A surface of short β-strands and loops poses a mixed chemical problem: hydrophobic side chains lie beside charged ones and among polar backbone groups, and a partner that buries any of them must replace the water it removes. The target here is an acyltransferase from Pseudomonadota, possibly a single domain of it, and the binder is an 89-residue minibinder. All structures and binding effects described come from a prediction model, not from laboratory measurement.

Target sequence: MNRFNPGYFTEDELRDFGIASVGVNVRVARNCTIIGLANISIGDNVRIDGYSTITASGEGFFKLGSYIHLGGHSTILATGGVVMDDFTCISHGVRIYTTSDDYSGEIITNP

Starting binder sequence: GKSYTLDLKDGKLSSGSKVVASRLVFSPLALIRSAAARGNRVEVEVDLIDADGDEVTLRVRFKDKDTLEVEVDGKKATAPADAPSVTLN

Backbone model:
Amino acid sequence: MNRFNPGYFTEDELRDFGIASVGVNVRVARNCTIIGLANISIGDNVRIDGYSTITASGEGFFKLGSYIHLGGHSTILATGGVVMDDFTCISHGVRIYTTSDDYSGEIITNP
Amino acid sequence: GKSYTLDLKDGKLSSGSKVVASRLVFSPLALIRSAAARGNRVEVEVDLIDADGDEVTLRVRFKDKDTLEVEVDGKKATAPADAPSVTLN
């Protein structure tokens, strides 16, 4: 998508929606699903491609540095916390799952 | 079954002498390592097409802050998180 058919949230929209901090030159595709906005921070020169799902609700967090590319169709379940250091590039279709608690069913069903 | 090697520095998956990756895989392991250092459980999954055209899923889990479990095509192996590579037989 491009400026004639805008497919990205503006930096101001991201801040207005409640992203904790947003730097400059940040492009987040509008067809992403993003939950837990107050727990997300984004540095400079970051691109998040389309159809990605990002969840940082509850005690979760998703902290992105600068010069970052998150490929499309990716899933970031950051309920256990996720940090992307500067110059991190995650490929298309990557799924990252985190949790901050023990797996509750282990004792009952562990093979 | 096939034997696979995951290079932990650059995220390249190979099988024997053939590179399996049909896509560039950048540093998802650096992201996993950072989250695991905070004591959280982290799992990364990537769907790939190998050199023979077969679908495979690469899974990488931190078993603890120092230990990775890698799974490809139903094969699992563990290695230190700072190892240069992991081989699955």

The model cannot place the starting binder reliably. All mutations are in the binder, and each round is compared with the parent sequence, the best design up to that point.

With Asn40Lys, predicted affinity increases. The binder now settles on the target, with this loop lysine against the target's Gly80. The longer side chain may offer useful contact surface, although there is no earlier pose for comparison. The mutation is carried forward.

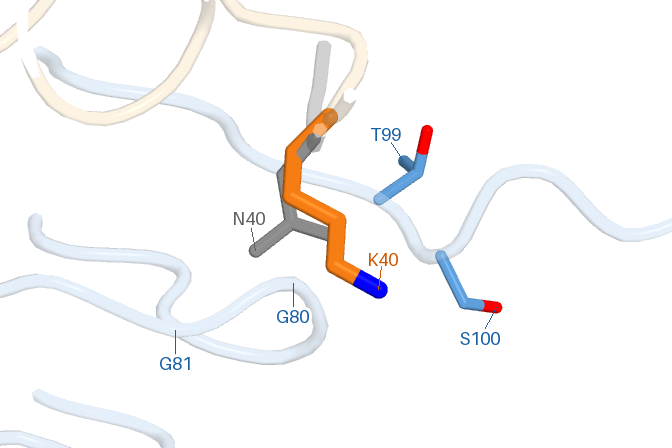
Asn40Lys near target Gly80, Gly81, Thr99 and Ser100, with the old side chain gray, the new one orange and target residues blue. Only one of the repeated predictions is pictured each time, with dashes for its possible hydrogen bonds; only those that persist from model to model count as bonds in the text.

Asp47Gly is predicted to be severely damaging. Asp47, in the binder's fourth strand, forms a salt bridge with target Arg95, and the variant has no dependable placement. Glycine removes the charge and probably loosens the strand as well.

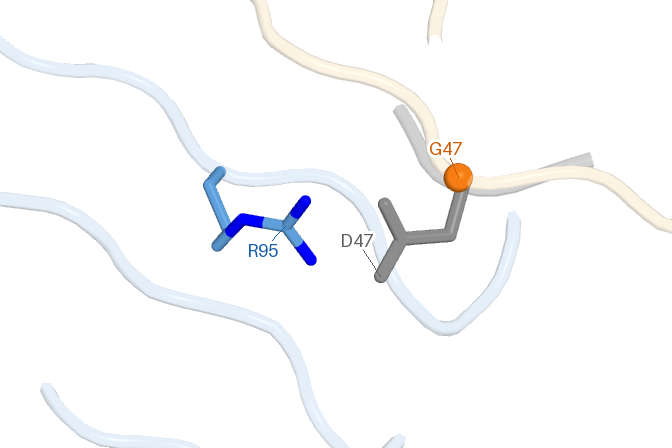
Asp47Gly beside target Arg95, with the variant laid onto the earlier design's pose.

Ser15Ala + Phe26Leu + Val46Ala is far less likely to bind, by the model, and its position becomes uncertain. Of the three original residues, only Val46 holds a steady contact, against target Val94. Shrinking it is a plausible cause, but the other mutations could disturb the binder's fold.

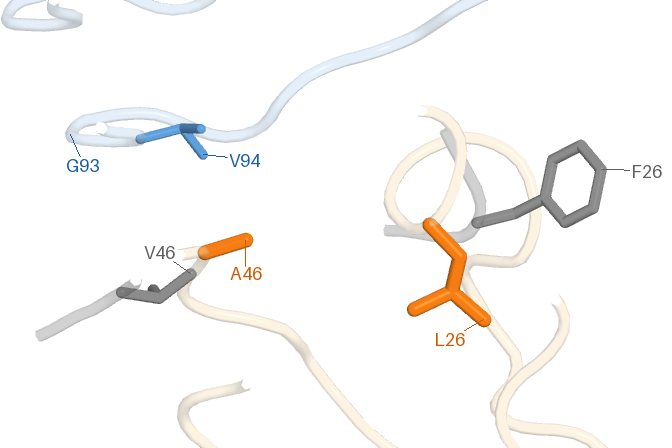
Val46Ala and Phe26Leu, shown with target Gly93 and Val94.

Ser27Ile is expected to be a much weaker binder. Ser27, in the first helix, grazes the target's Thr88, Cys89 and Ile90, whereas the isoleucine variant cannot be docked with confidence. A bulky, branched side chain may not fit there.

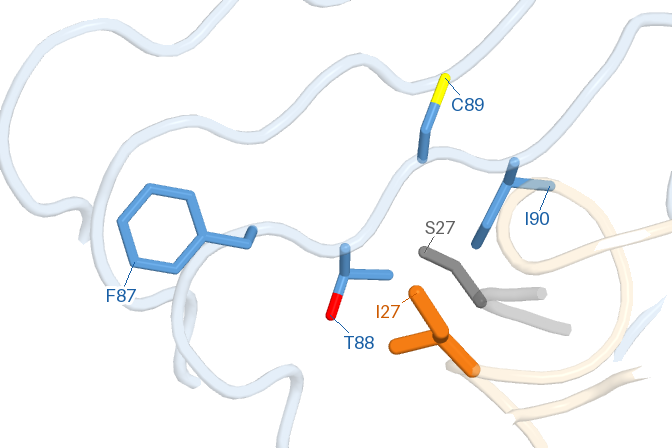
Ser27Ile near target Phe87, Thr88, Cys89 and Ile90.

Arg41Gln is predicted to bind more weakly. This loop position keeps its backbone hydrogen bond to target Thr99, adds others to the backbones of Asp101 and Asp102, and meets Tyr103. These added contacts do not explain the decline.

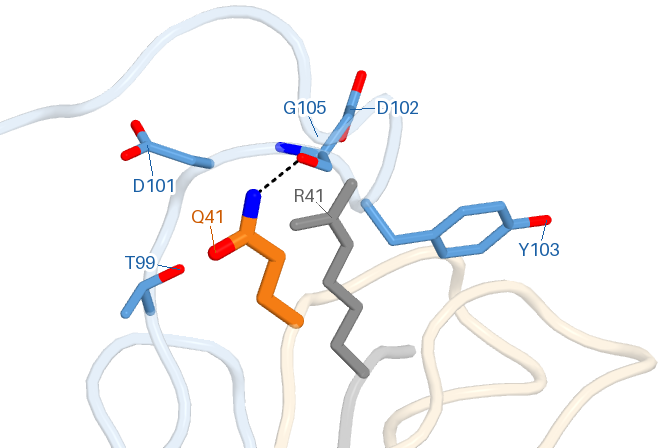
Arg41Gln with target Thr99, Asp101, Asp102 and Tyr103.

For Arg23His + Leu31Ser + Val44Trp, predicted affinity decreases sharply, and no reliable pose remains. In the parent sequence, Arg23 only brushes target Ser91, while Leu31 rests on target Met84 and Ile90, and Val44 on Ile96. Serine could strip away hydrophobic contact and tryptophan could crowd the interface, but their effects cannot be separated.

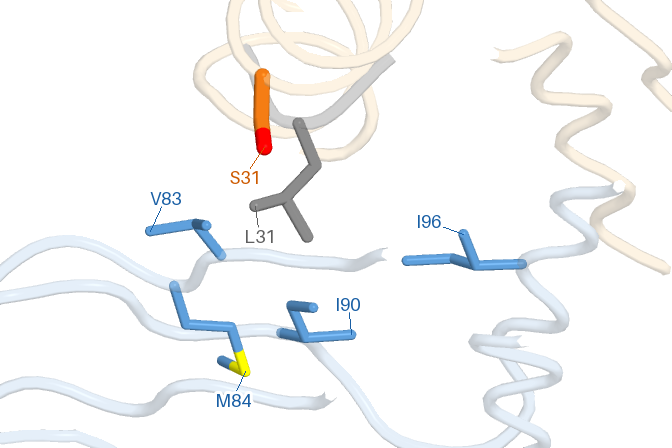
Leu31Ser with target Met84, Ile90 and Ile96, the variant laid onto the earlier design's pose.

Leu24Glu is predicted to bind much more tightly. The loop leucine has no consistent target contact, and glutamate only skims the target's Ser91. Elsewhere, binder Pro28 gains contact with target Val94, binder Asp47 forms a backbone hydrogen bond with target Gly93, and binder Phe62 forms one with target Tyr103. The benefit therefore appears indirect, perhaps because a charged residue suits this loop and lets the binder seat better. Glu24 joins the parent sequence.

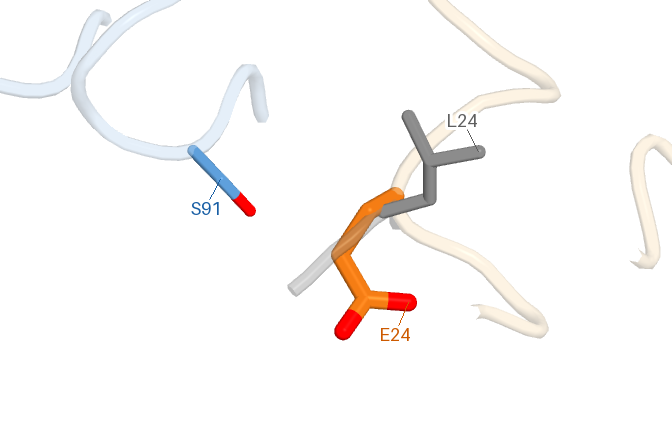
Leu24Glu beside target Ser91.

Glu43Ile is expected to be a far weaker binder. Both residues pair through the backbone with target Tyr97 and lie against it. However, binder Arg41 loses contact with target Asp101, and binder Asp47 loses its bond to target Gly93. This strand position may prefer a flexible, polar side chain, though the local contacts do not explain so large an effect.

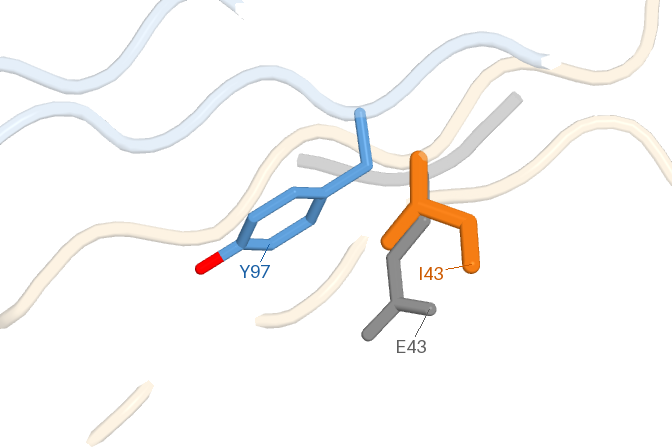
Glu43Ile beside target Tyr97.

Pro28Leu is predicted to be tolerated, without a clear gain. Either helix residue covers target Ile90 and Val94, so both seem to supply adequate nonpolar surface. Binder Glu24 gains contact with target Ile90 and hydrogen bonds to Ser91, while binder Arg41 and Glu45 part from target Asp101 and Tyr97, respectively. Proline stays.

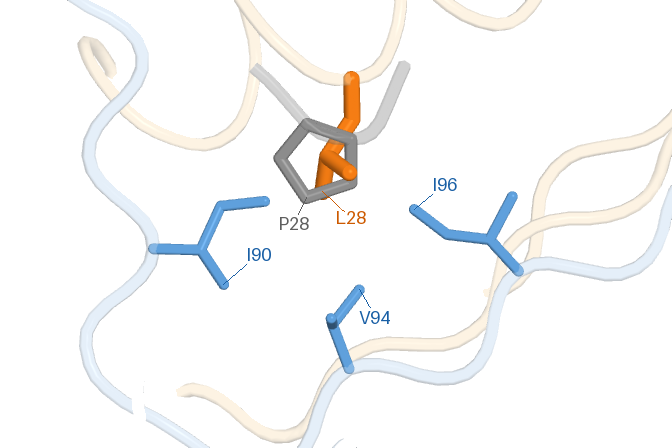
Pro28Leu with target Ile90, Val94 and Ile96.

Leu31Ile + Arg38Lys + Val42Ala is more likely to bind, by the model. Ile31 keeps the target's Ile90 and Ile96 but gives up Met84. Arg38 lies against target Phe61 and Gly81 and bonds to the backbones of Gly80 and Gly81, whereas Lys38 merely grazes Val83. Val42 rests on target Thr98, while Ala42 lightly touches Tyr97 and Thr98. Trimming these contacts may relieve crowding, but no single mutation can be credited. All three are carried forward.

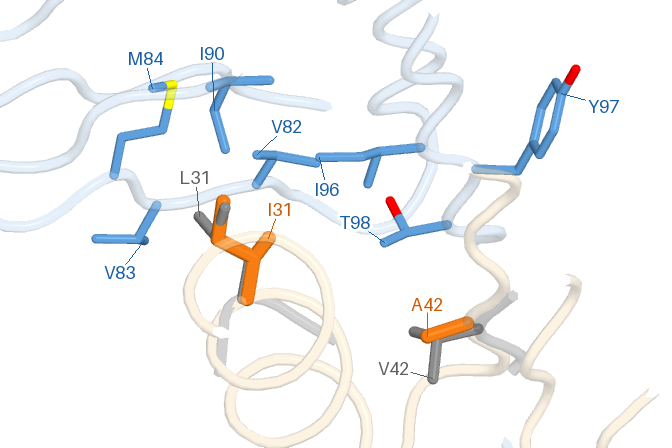
Leu31Ile and Val42Ala with target Met84, Ile90, Ile96, Tyr97 and Thr98.

Val44Ile leaves predicted affinity essentially unchanged. Both β-branched residues suit a strand and sit against target Ile96, and the extra carbon finds no new partner. Valine is retained.

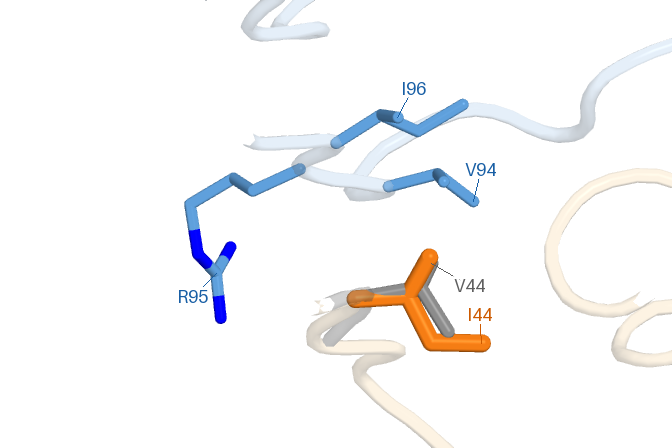
Val44Ile with target Val94, Arg95 and Ile96.

Ile31Tyr is predicted to bind far more weakly. Tyrosine still reaches target Ile96 but loses Ile90, and the binder shifts. Binder Phe26 moves onto target Ile90, while binder Pro28 leaves Ile90 and Val94, and binder Lys40 leaves target Gly80. The ring and its hydroxyl seem a poor fit for this aliphatic patch.

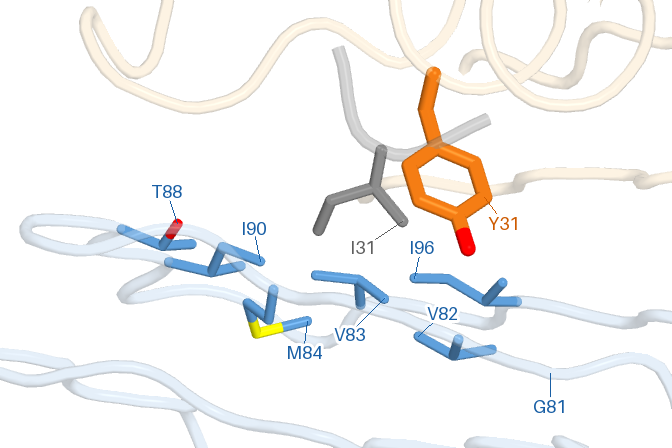
Ile31Tyr with target Met84, Thr88, Ile90 and Ile96.

Glu43Arg is about as likely to bind as the parent sequence, by the model. Arginine preserves both interactions with target Tyr97 and also reaches Pro111, bonding to its backbone. Since reversing the charge is tolerated, a long, polar side chain may matter more than the sign of its charge. Glutamate remains.

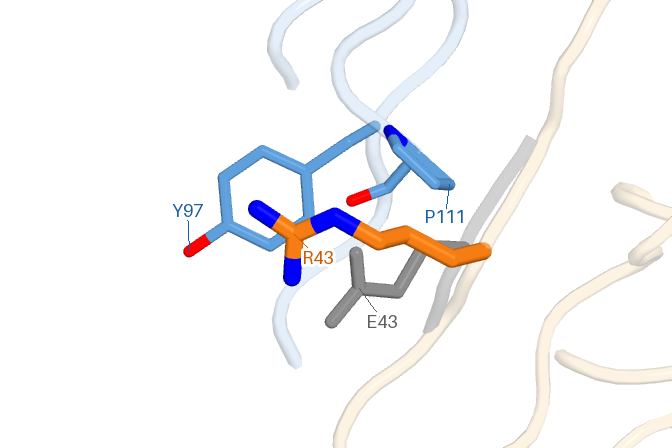
Glu43Arg with target Tyr97 and Pro111.

With Ala42Tyr, predicted affinity decreases steeply. In place of alanine's light contacts, tyrosine presses on target Gly81 and Thr98 and hydrogen bonds to the backbones of Gly80 and Gly81. Binder Glu24 and Ser27 gain contacts with target Ser91 and Cys89, respectively, but binder Lys40 loses target Gly80. The large ring may be displacing that lysine.

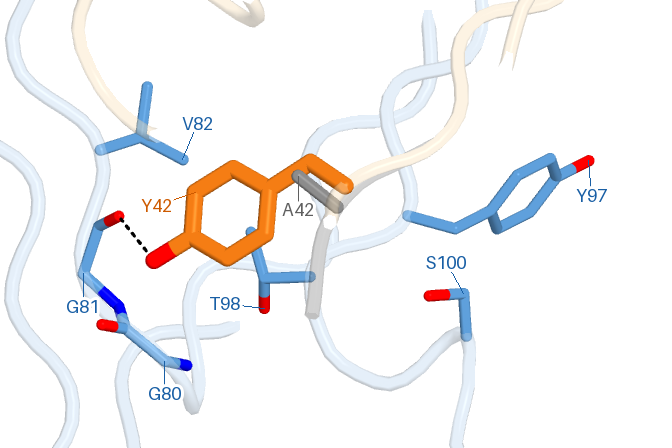
Ala42Tyr with target Gly80, Gly81, Tyr97 and Thr98.

Glu45Asp is predicted to be tolerated, with little net change. The shorter acid keeps its backbone pairing, side-chain contact and salt bridge with target Arg95, losing only Tyr97, which suggests that this last contact is dispensable. The mutation is not adopted.

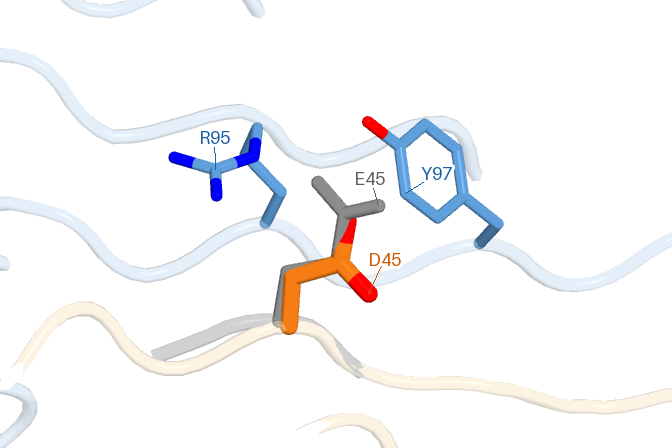
Glu45Asp with target Arg95 and Tyr97.

Arg41Asp is expected to bind about as well as the parent sequence. Its hydrogen bond to target Thr99 uses the backbone and survives the charge reversal. Binder Ile31 gains target Met84, while binder Asp47 loses its bond to target Gly93. Arginine is kept, and why aspartate is tolerated when glutamine was not remains unclear, although their parent sequences differ.

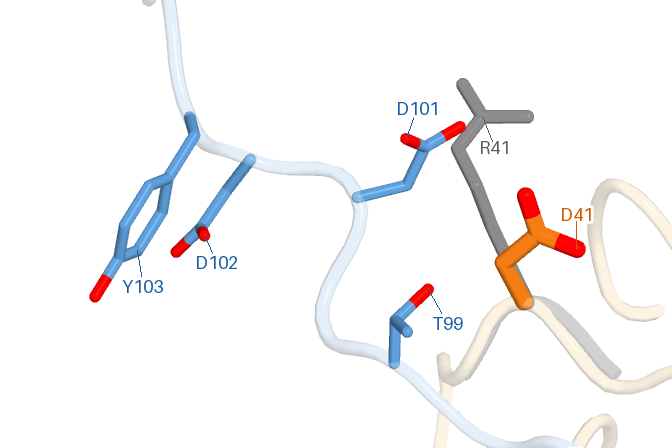
Arg41Asp with target Thr99, Asp101, Asp102 and Tyr103.

Ile31Met + Lys40Glu + Arg41Met is predicted to be highly damaging. Met31 adds target Met84 to Ile90 and Ile96, Glu40 meets target Gly80 and Ser100 as lysine does, and Met41 still bonds to target Thr99. Binder Asp47 loses target Gly93, but that loss was harmless in the previous round. Replacing two positive charges near the target's Asp101 and Asp102 with an acid and a neutral residue may be unfavorable, though no mutation is isolated.

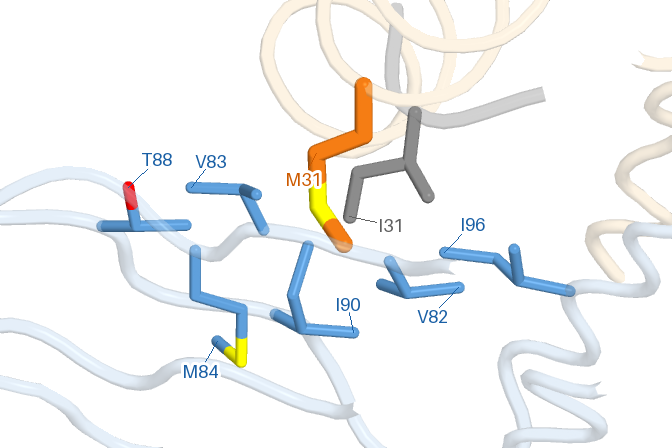
Ile31Met with target Met84, Thr88, Ile90 and Ile96.

Glu43Lys + Asp47Gln + Lys65Glu is much less likely to bind, by the model. Lys43 loses the backbone pairing with target Tyr97 and only brushes Tyr97 and Thr98. Gln47 trades the salt bridge with target Arg95 for a hydrogen bond and loses Gly93, while loop position 65 makes no steady contact either way. Because arginine is tolerated at 43 and glycine is damaging at 47, losing the aspartate is a likely but unproven cause.

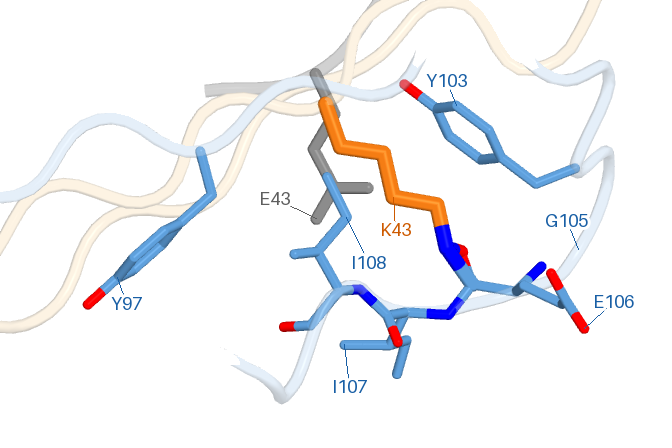
Glu43Lys with target Tyr97, Tyr103 and Glu106, the old binder laid onto the new pose.

The best design overall carries Leu24Glu + Leu31Ile + Arg38Lys + Asn40Lys + Val42Ala. It is expected to be a far stronger binder than the start, and its interface is modelled with confidence.

Final binder sequence: GKSYTLDLKDGKLSSGSKVVASREVFSPLAIIRSAAAKGKRAEVEVDLIDADGDEVTLRVRFKDKDTLEVEVDGKKATAPADAPSVTLN

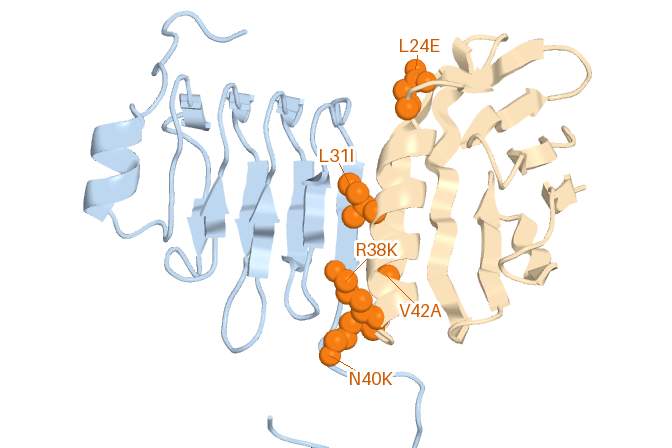
The final complex, with the target pale blue, the binder pale orange and side chains that differ from the start as orange spheres.

For this target, the predictions favor backbone pairing from binder positions 41, 43, 45 and 47 to target Thr99, Tyr97, Arg95 and Gly93. They favor aspartate at 47 and either acid at 45, facing target Arg95, and a long, charged residue at 43 against target Tyr97. The target's Ile90, Val94 and Ile96 are best covered by modest aliphatic side chains: proline or leucine at binder position 28, isoleucine or leucine at 31, valine or isoleucine at 44, and valine at 46. In the binder's loops, the model prefers lysine at 40, glutamate at 24, and arginine or aspartate at 41. The predictions argue against tyrosine at 31 or 42, isoleucine at 27 or 43, glutamine at 41 and glycine at 47, and extra contacts alone do not reliably improve modelled binding.